The binder covers a largely nonpolar surface of its target, a HesB/YadR/YfhF family protein from Bacillaceae, running from a short helix across several strands, with charged side chains at the margins. It is a nanobody with three binding loops, CDR1 to CDR3, numbered sequentially along the chain rather than by an antibody scheme. All structures and outcomes here are computed, not measured, and real binding may differ.

Target: MMFSITSPVVKLYKDELGLKQGDGLQLFCRYAGSESGLCIGVEKGKPTEEDYVQEIDGIHFYVKPHEVWFVEKMSMDYDDIDEQFTINLPSIA

Starting binder: QVQLVESGGGLVQAGDSLRVSCAGSGFSFALYDLGWFRQAPGKEREFVASITPSNSTYYADSVRGRFTISRDNAESMMYLQMNSLKPEDTAVYYCAADLRVYIGELYEEDVDYWGQGTQVTVSS

The predicted pose of the binder on its target:
């Protein structure tokens, strides 16, 4: 299982959340409350030994084991020129 | 300091159109889920529409097909184009921002920042 987050996205999170090297950001699945709705959330936190962790530009992006299926093949990108954020989440699309 | 400021509300007739705007400052606008909620007198605040950083949009059933949400990250603006307005659309409209990237409706309890609201009144 693998997800990708580009450096421009990581920079946005670093700047917005004041993140430092070694800090963690959780990717998590959340029930949206509407019919069949699922959503992805991002939140500061610290991974445990059981978590899937992907270090990108010094930030530990992590996912709880039971949610790995949710982020499989996810991608996040940000185009500074067009100021366009792109997220692709194939597991639920 | 974070601010969300709504504008464009007013009094209109049923069947009219109106565009409300939300200006954001003090945060990385492009990173946030953005949305509109509304509250009619004597009612709970309800979800109207939301738009993700990747421009996916979601609408409450009561407004689907009549309202269009959009965002302009370069200008830090979000818009709600309201067409075919009905008296039941009368409410204070609030813009909302939530850092957590959601694919789906924006939950009121997860909103990080709220605007002060703009009144929309639709007379019959």
């Amino acid at each position: 299982m693998m997800f990708s987050i580009t450096s421009p996205v990581v920079k946005l999170y670093k700047d917005e959340l004041g993140l430092k090297q070694g800090d963690g950001l959780q990717l998590f699945c959340r029930y949206a409350g509407s019919e069949s709705g699922l959503c992805i959330g991002v939140e500061k936190g610290k991974p445990t030994e059981e978590d899937y962790v992907q270090e990108i530009d010094g930030i530990h992006f992590y996912v709880k084991p039971h949610e790995v299926w949710f982020v499989e093949k996810m991608s996040m990108d940000y185009d500074d020129i067009d100021e366009q954020f792109t997220i692709n989440l194939p597991s639920i699309a | 300091q974070v601010q969300l400021v709504e504008s464009g509300g007013g009094l209109v007739q049923a069947g009219d159109s109106l565009r409300v705007s939300c200006a954001g400052s003090g945060f990385s606008f492009a990173l946030y889920d953005l949305g509109w909620f509304r509250q009619a007198p004597g009612k709970e605040r309800e979800f109207v529409a939301s738009i993700t950083p990747s421009n996916s949009t979601y609408y409450a059933d009561s407004v689907r097909g009549r309202f269009t949400i959009s965002r302009d990250n370069a200008e830090s603006m979000m818009y709600l184009q309201m067409n075919s307005l009905k008296p039941e659309d009368t409410a204070v409209y609030y813009c909302a921002a939530d850092l957590r990237v959601y694919i789906g409706e924006l939950y009121e309890e997860d909103v990080d920042y709220w605007g002060q609201g703009t009144q929309v009144t639709v007379s019959s």

Each round changes the current lead, at first the starting binder, and is judged against it.

Round 1 puts histidine in place of Ser28 and tyrosine in place of Leu31, both in CDR1. The serine hydrogen-bonds to target Glu16, and the leucine nestles among target Leu12, Tyr13, Glu16 and Phe85. In this model, the pair appears to leave the binder far worse at binding. No reliable bound arrangement emerges. Tyrosine may overfill the leucine's niche, although histidine could share the blame.

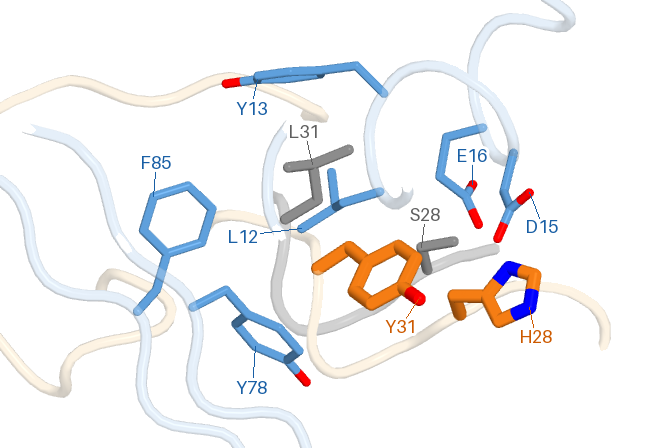
Tyr31 and His28 near target Leu12, Tyr13, Glu16 and Phe85, with old side chains gray, new ones orange and target residues blue. Here and below, any dashes link polar atoms that lie close in one sampled model; some don't hold up in repeat predictions, and the text doesn't count them.

Round 2 tries isoleucine in place of Val101 and tryptophan in place of Ile103, in CDR3. The valine rests on target Ile40 and Ile87, the isoleucine on target Leu89 and Ile92. For this variant, the predicted strength of binding grows, and it becomes the current lead. Ile101 only grazes target Ile40, Gly41 and Val42, and Trp103 target Cys39, while binder Tyr58 and Arg64 reach target Glu35. Larger nonpolar groups could suit this surface, but such faint contacts hardly explain the gain.

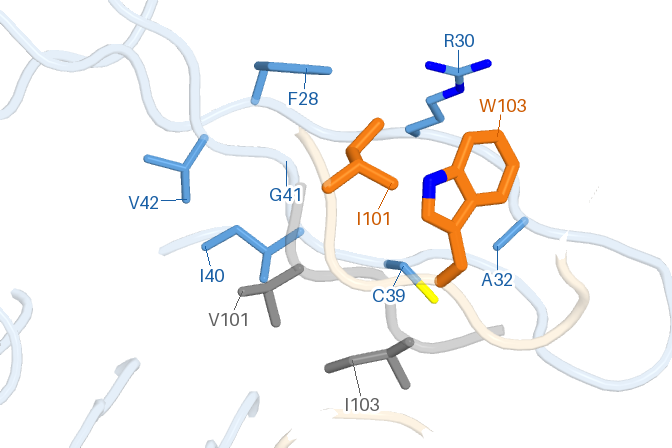
Ile101 and Trp103 with target Cys39, Ile40, Gly41 and Val42.

Round 3 introduces lysine in place of Trp103 and arginine in place of Glu105. The tryptophan brushes target Cys39, and the glutamate lies along target Ala32 to Ser36, hydrogen-bonding there. Against the current lead, modelled binding is weaker. Lys103 hydrogen-bonds to the backbone of target Leu38 and Ile92, but Arg105 finds no lasting partner, and binder Tyr58 and Arg64 let go. The lost contacts, or a charge placed among nonpolar groups, may be responsible.

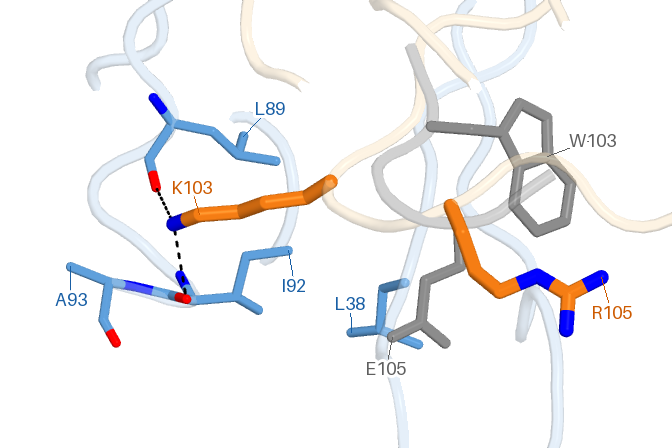
Lys103 and Arg105, with the old binder laid onto the new pose, and target Leu38, Leu89 and Ile92.

Round 4 has isoleucine in place of Leu31, in its niche between the target's helix and Phe85, and alanine in place of Tyr32, which lies against target Glu16 and hydrogen-bonds to it. Once these are introduced, the nanobody is predicted to become a weaker binder. Ile31 misses Phe85, Ala32 makes no stable contact, and binder Ser28 loses a hydrogen bond to Glu16. A looser hold on the helix is the likely cost.

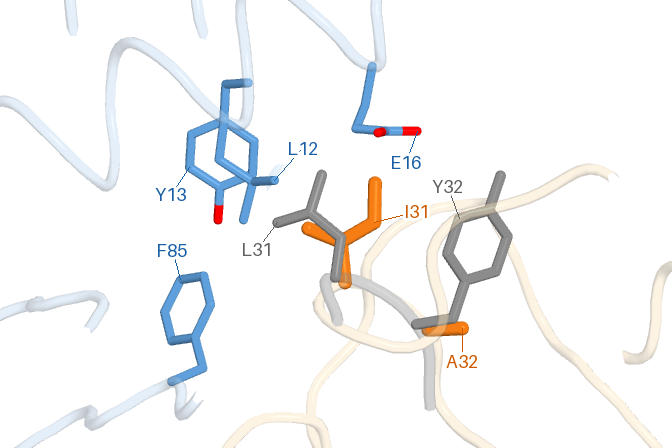
Ile31 and Ala32 with target Leu12, Tyr13, Glu16 and Phe85.

Round 5 places proline in place of Glu105, which hydrogen-bonds to target Ala32, Glu35 and Ser36 but brings its negative charge close to Glu35. With proline there, the binder is predicted to roughly match the current lead, which stays. Pro105 leans on Ala32 and Ser36. Relief from repulsion may offset the lost hydrogen bonds.

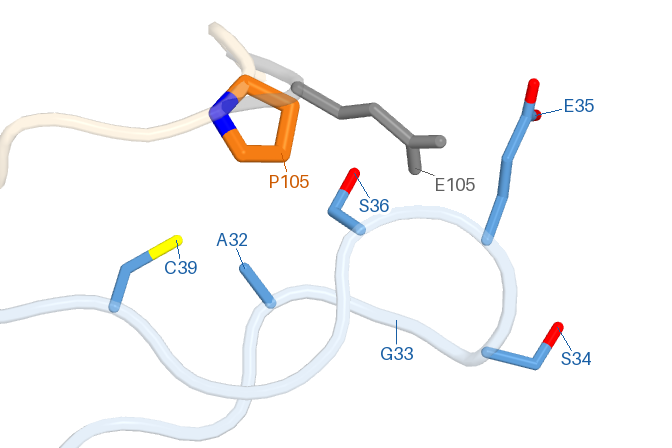
Pro105 beside target Ala32, Gly33, Glu35 and Ser36.

Round 6 combines isoleucine in place of Ser28, a hydrogen-bond partner of target Glu16, with glycine in place of Ser54, a CDR2 residue that skims target Phe85 and Ile87. Together they give an improved predicted affinity, and both are carried forward. Ile28 keeps the backbone hydrogen bond to Glu16 and lies against target Leu12, Asp15 and Glu16, while Gly54 hardly meets the target. Covering more of the helix plausibly helps, though this round cannot separate the two changes.

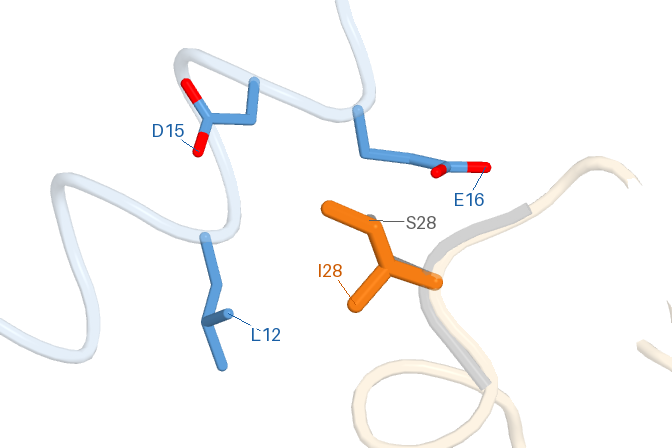
Ile28 against target Leu12, Asp15 and Glu16.

Round 7 tests only isoleucine in place of Leu31, which touches target Leu12, Tyr13, Glu16 and Phe85. In this model, the change appears to leave the binder worse at binding. Ile31 has the same neighbors, so the contacts offer no explanation. Isoleucine branches nearer the backbone than leucine and may fit less comfortably, which could also have contributed in round 4.

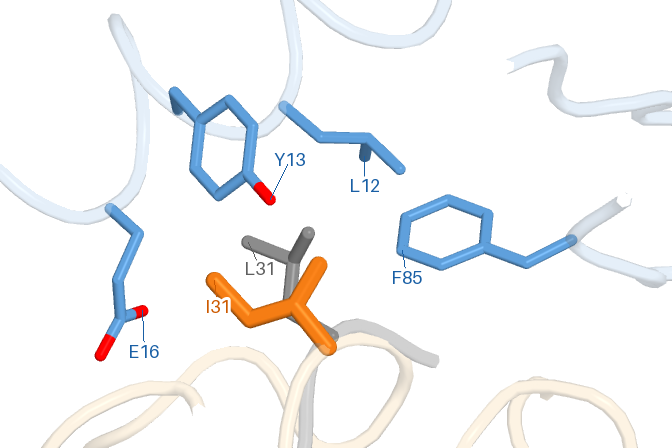
Ile31 among target Leu12, Tyr13, Glu16 and Phe85.

Round 8 brings valine in place of Pro53, which sits on target Phe85, and proline in place of Glu105, by now without a stable target contact. The computed strength of binding grows, and this variant becomes the current lead. Val53 still sits on Phe85, and Pro105 has no regular partner. Since proline at 105 made little difference in round 5, valine may matter more, perhaps by freeing the CDR2 backbone, but that comparison involved an earlier lead.

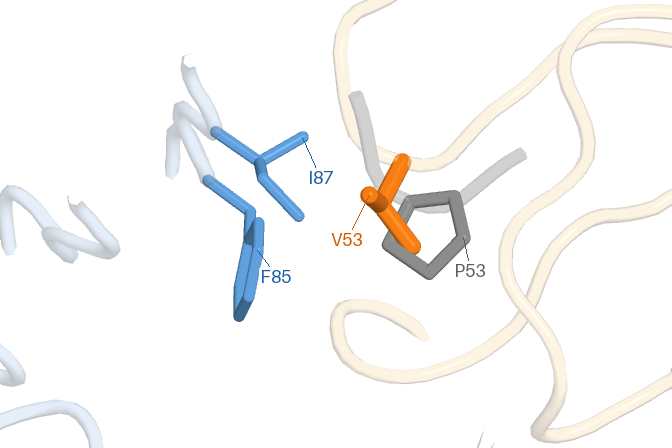
Val53 beside target Phe85 and Ile87.

Round 9 sets leucine in place of Phe27, which only brushes target Glu16, and leucine in place of Ile101, which now pairs its backbone with target Ile40 and contacts target Ile40, Phe85 and Ile87. Compared with the current lead, predicted binding is far weaker. Both leucines keep those contacts, yet binder Trp103 loses its hold on target Leu38, Cys39 and Ile40. A different shape at 101 may displace CDR3, or Phe27 may be needed to brace CDR1.

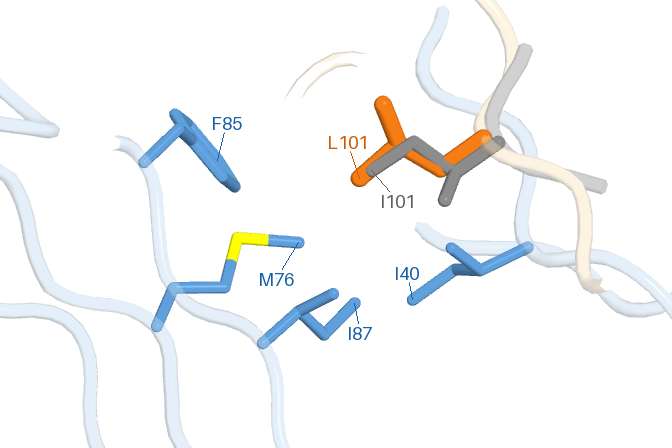
Leu101 among target Ile40, Met76, Phe85 and Ile87.

Round 10 puts glutamate in place of Arg100, which touches target Cys39 and lies near the like-charged target Arg30. Once glutamate is introduced, the nanobody is expected to become a weaker binder. This is despite a new salt bridge from Glu100 to Arg30 and contact with target Cys39 and Gly41, so the contacts do not account for it. Binder Asp110 already pairs with Arg30, and a second acid may add little while paying to shed water.

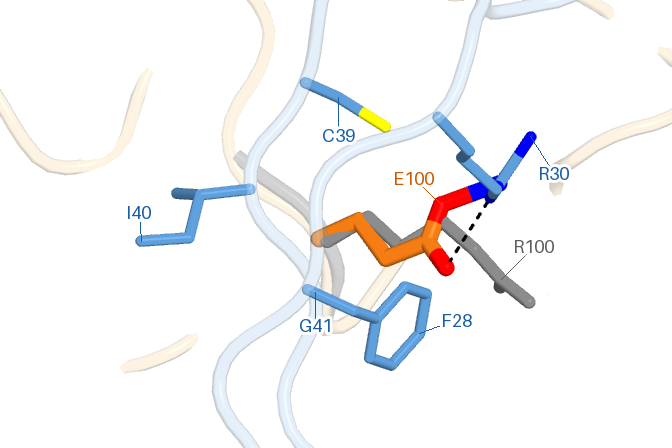
Glu100 with target Arg30, Cys39 and Gly41.

Round 11 tries tyrosine in place of Val53, on target Phe85. With tyrosine there, the modelled binder appears to underperform the current lead by a wide margin. Tyr53 spreads over target Phe85, Thr86 and Ile87, while binder Trp103 loses Ile87. The large ring probably intrudes on surface that CDR3 was using.

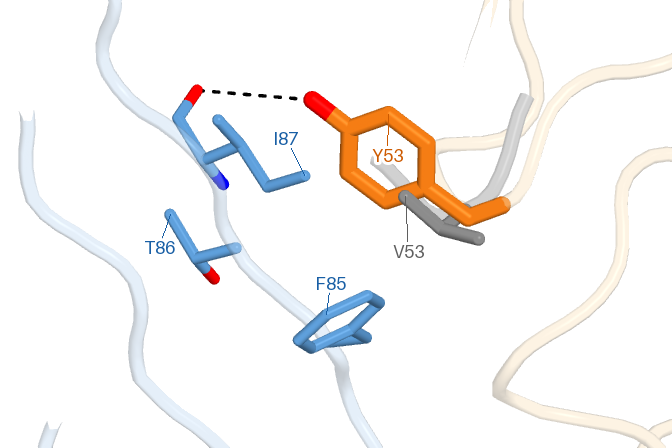
Tyr53 over target Phe85, Thr86 and Ile87.

Round 12 introduces arginine in place of Tyr107 and valine in place of Asp110. The tyrosine touches target Ala32 and Gly37, hydrogen-bonding to the latter's backbone, and the aspartate forms the salt bridge with target Arg30. The pair gives a predicted affinity that is compromised. Arg107 hydrogen-bonds to target Ala32 and Ser36, but Val110 keeps no contact. Losing the salt bridge is a plausible cause, as is adding positive charge near Arg30.

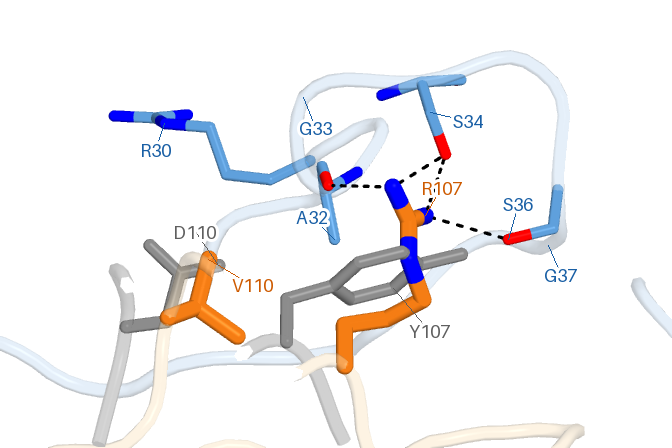
Arg107 and Val110 with target Arg30, Ala32, Ser36 and Gly37.

Round 13 has serine in place of Ile28, which covers target Leu12, Asp15 and Glu16, and leucine in place of Tyr107, which meets target Ala32 and Gly37. In this model, the binder appears no better or worse at binding, and neither change is kept. Ser28 regains its side-chain hydrogen bond to Glu16 but gives up the packing, and Leu107 just grazes target Arg30, Ala32 and Ser36. The changes could each be neutral, or they could cancel.

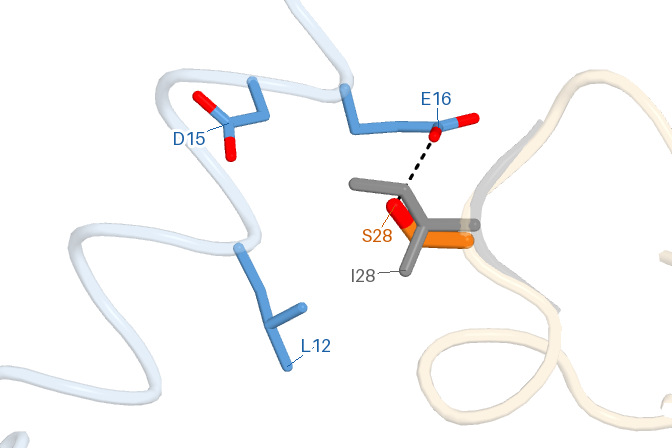
Ser28 near target Leu12, Asp15 and Glu16.

Round 14 tests only leucine in place of Tyr107, removing the ring that contacts target Ala32 and Gly37. The predicted strength of binding grows, and the variant becomes the current lead. Leu107 has no persistent target contact, so the benefit may be indirect, perhaps an easier conformation for CDR3. This design differs from that of round 13 only at position 28, which suggests that isoleucine serves better there than serine.

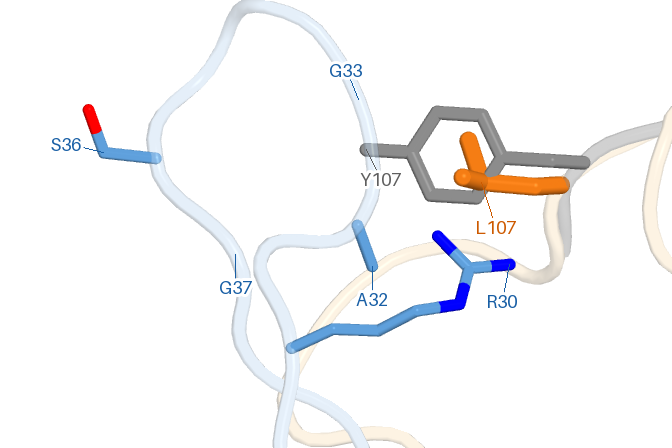
Leu107 with target Arg30, Ala32, Ser36 and Gly37.

Round 15 places histidine in place of Phe27, which has only a glancing contact with target Glu16. Relative to the current lead, computed binding is far weaker. His27 gains a hydrogen bond to Glu16, but binder Val53 and the framework residue Asn73 lose theirs to target Gln84 and Glu83. As round 9 also hinted, the phenylalanine may support the binder's own loop structure.

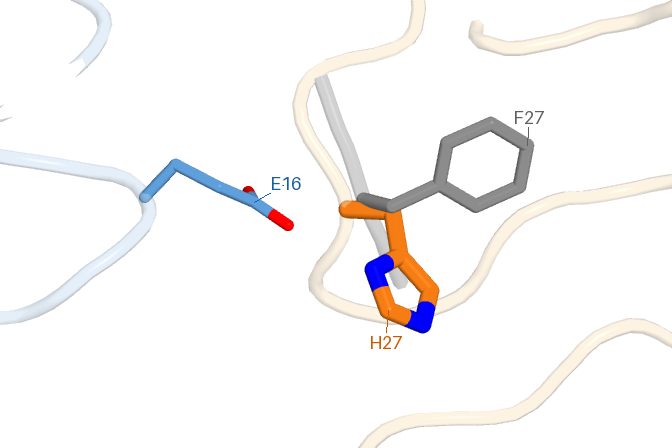
His27 beside target Glu16.

Round 16 combines glutamate in place of Arg100, near target Arg30 and Cys39, with isoleucine in place of Trp103, which now spans target Leu38, Ile40, Ile87, Leu89 and Ile92. Once both are introduced, the nanobody is predicted to become a much weaker binder. Glu100 again bridges to Arg30, while Ile103 fails to reach Ile40 and Ile87. Glutamate alone was unfavorable in an earlier lead, and the smaller side chain at 103 probably deepens the loss.

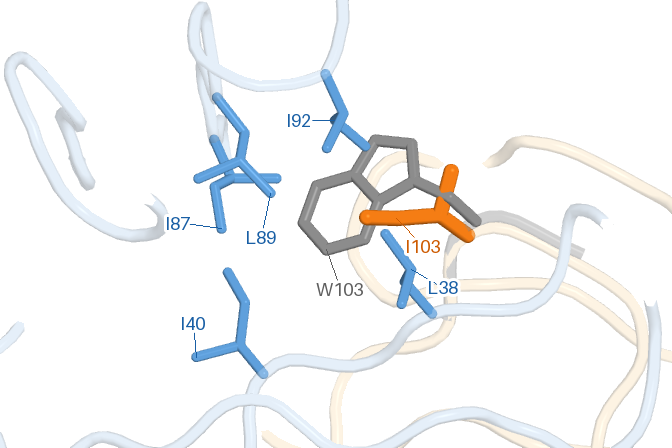
Ile103 with target Leu38, Ile40, Ile87, Leu89 and Ile92.

Round 17 sets glutamate in place of Leu31, amid target Leu12, Tyr13, Glu16 and Phe85, and valine in place of Arg100, on target Cys39. With these present, the binder is predicted to fall far short of the current lead. The model cannot place it on the target with confidence. An acid in a mostly nonpolar niche beside Glu16 should be costly, although valine's share is unknown.

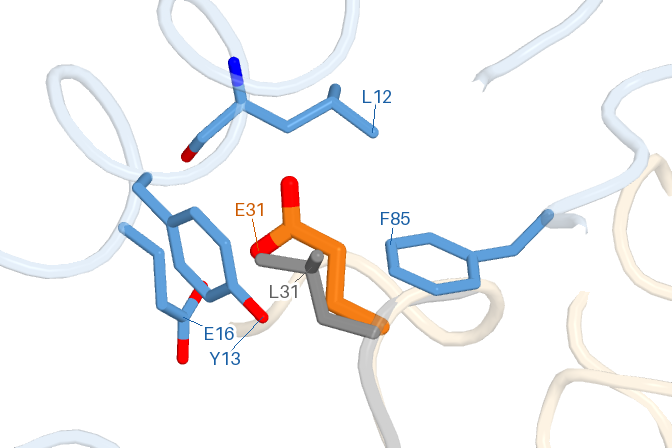
Glu31, with the variant laid onto the earlier design's pose, among target Leu12, Tyr13, Glu16 and Phe85.

Round 18 brings tryptophan in place of Tyr32, a hydrogen-bond partner of target Glu16, and leucine in place of Val53, which touches target Phe85 and bonds through its backbone to target Gln84. The pair gives a severely compromised predicted affinity. Trp32 keeps the bond to Glu16. Leu53 extends to target Ile87 but lacks the Gln84 bond, and binder Ile101 loses Phe85. As in round 11, extra bulk at 53 may crowd CDR3, though tryptophan could also contribute.

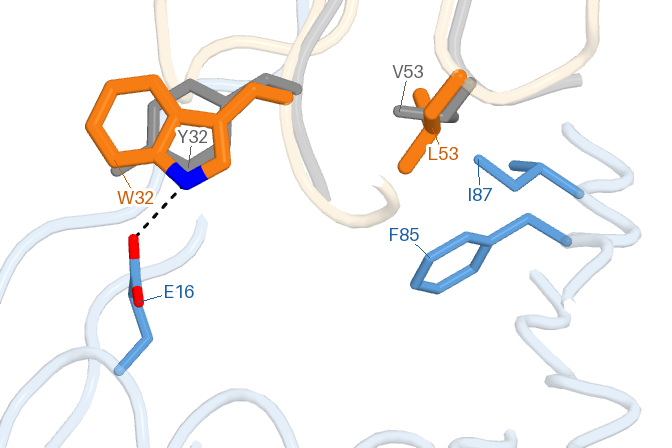
Leu53 and Trp32 with target Glu16, Phe85 and Ile87.

The best design overall is that of round 14. It carries Ile28, Val53, Gly54, Ile101, Trp103, Pro105 and Leu107, has a confidently modelled interface, and is predicted to bind far better than the starting binder.

Final binder: QVQLVESGGGLVQAGDSLRVSCAGSGFIFALYDLGWFRQAPGKEREFVASITVGNSTYYADSVRGRFTISRDNAESMMYLQMNSLKPEDTAVYYCAADLRIYWGPLLEEDVDYWGQGTQVTVSS

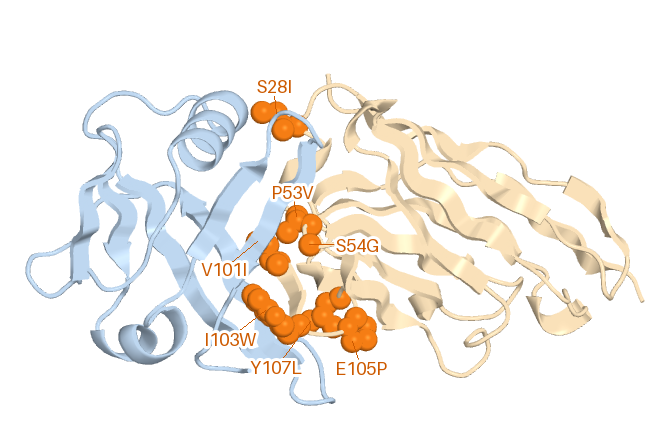
The whole final complex, with the target pale blue, the binder pale orange and side chains that differ from the start as orange spheres.

For this target, the predictions favor well-fitted nonpolar side chains framed by hydrogen bonds. On the helix, they favor binder Ile28 along target Leu12, Asp15 and Glu16, Leu31 between the helix and target Phe85, and Tyr32 bonded to Glu16, with Phe27 retained in support. On the strands, they favor a compact residue such as valine at 53, with Ile101 and Trp103 pairing their backbones with target Ile40 and Leu38 and covering the nonpolar patch around target Ile87. At the margin, the preferred design keeps Arg100 and the salt bridge from Asp110 to target Arg30, and has leucine rather than tyrosine at 107. Several of these preferences rest on paired changes and are correspondingly less certain.

The predictions discourage replacing Leu31, even with its isomer, enlarging position 53, shrinking or charging position 103, and putting an acid at 100. They also caution against judging a change by its new contacts alone, since an added salt bridge or hydrogen bond can accompany weaker predicted binding.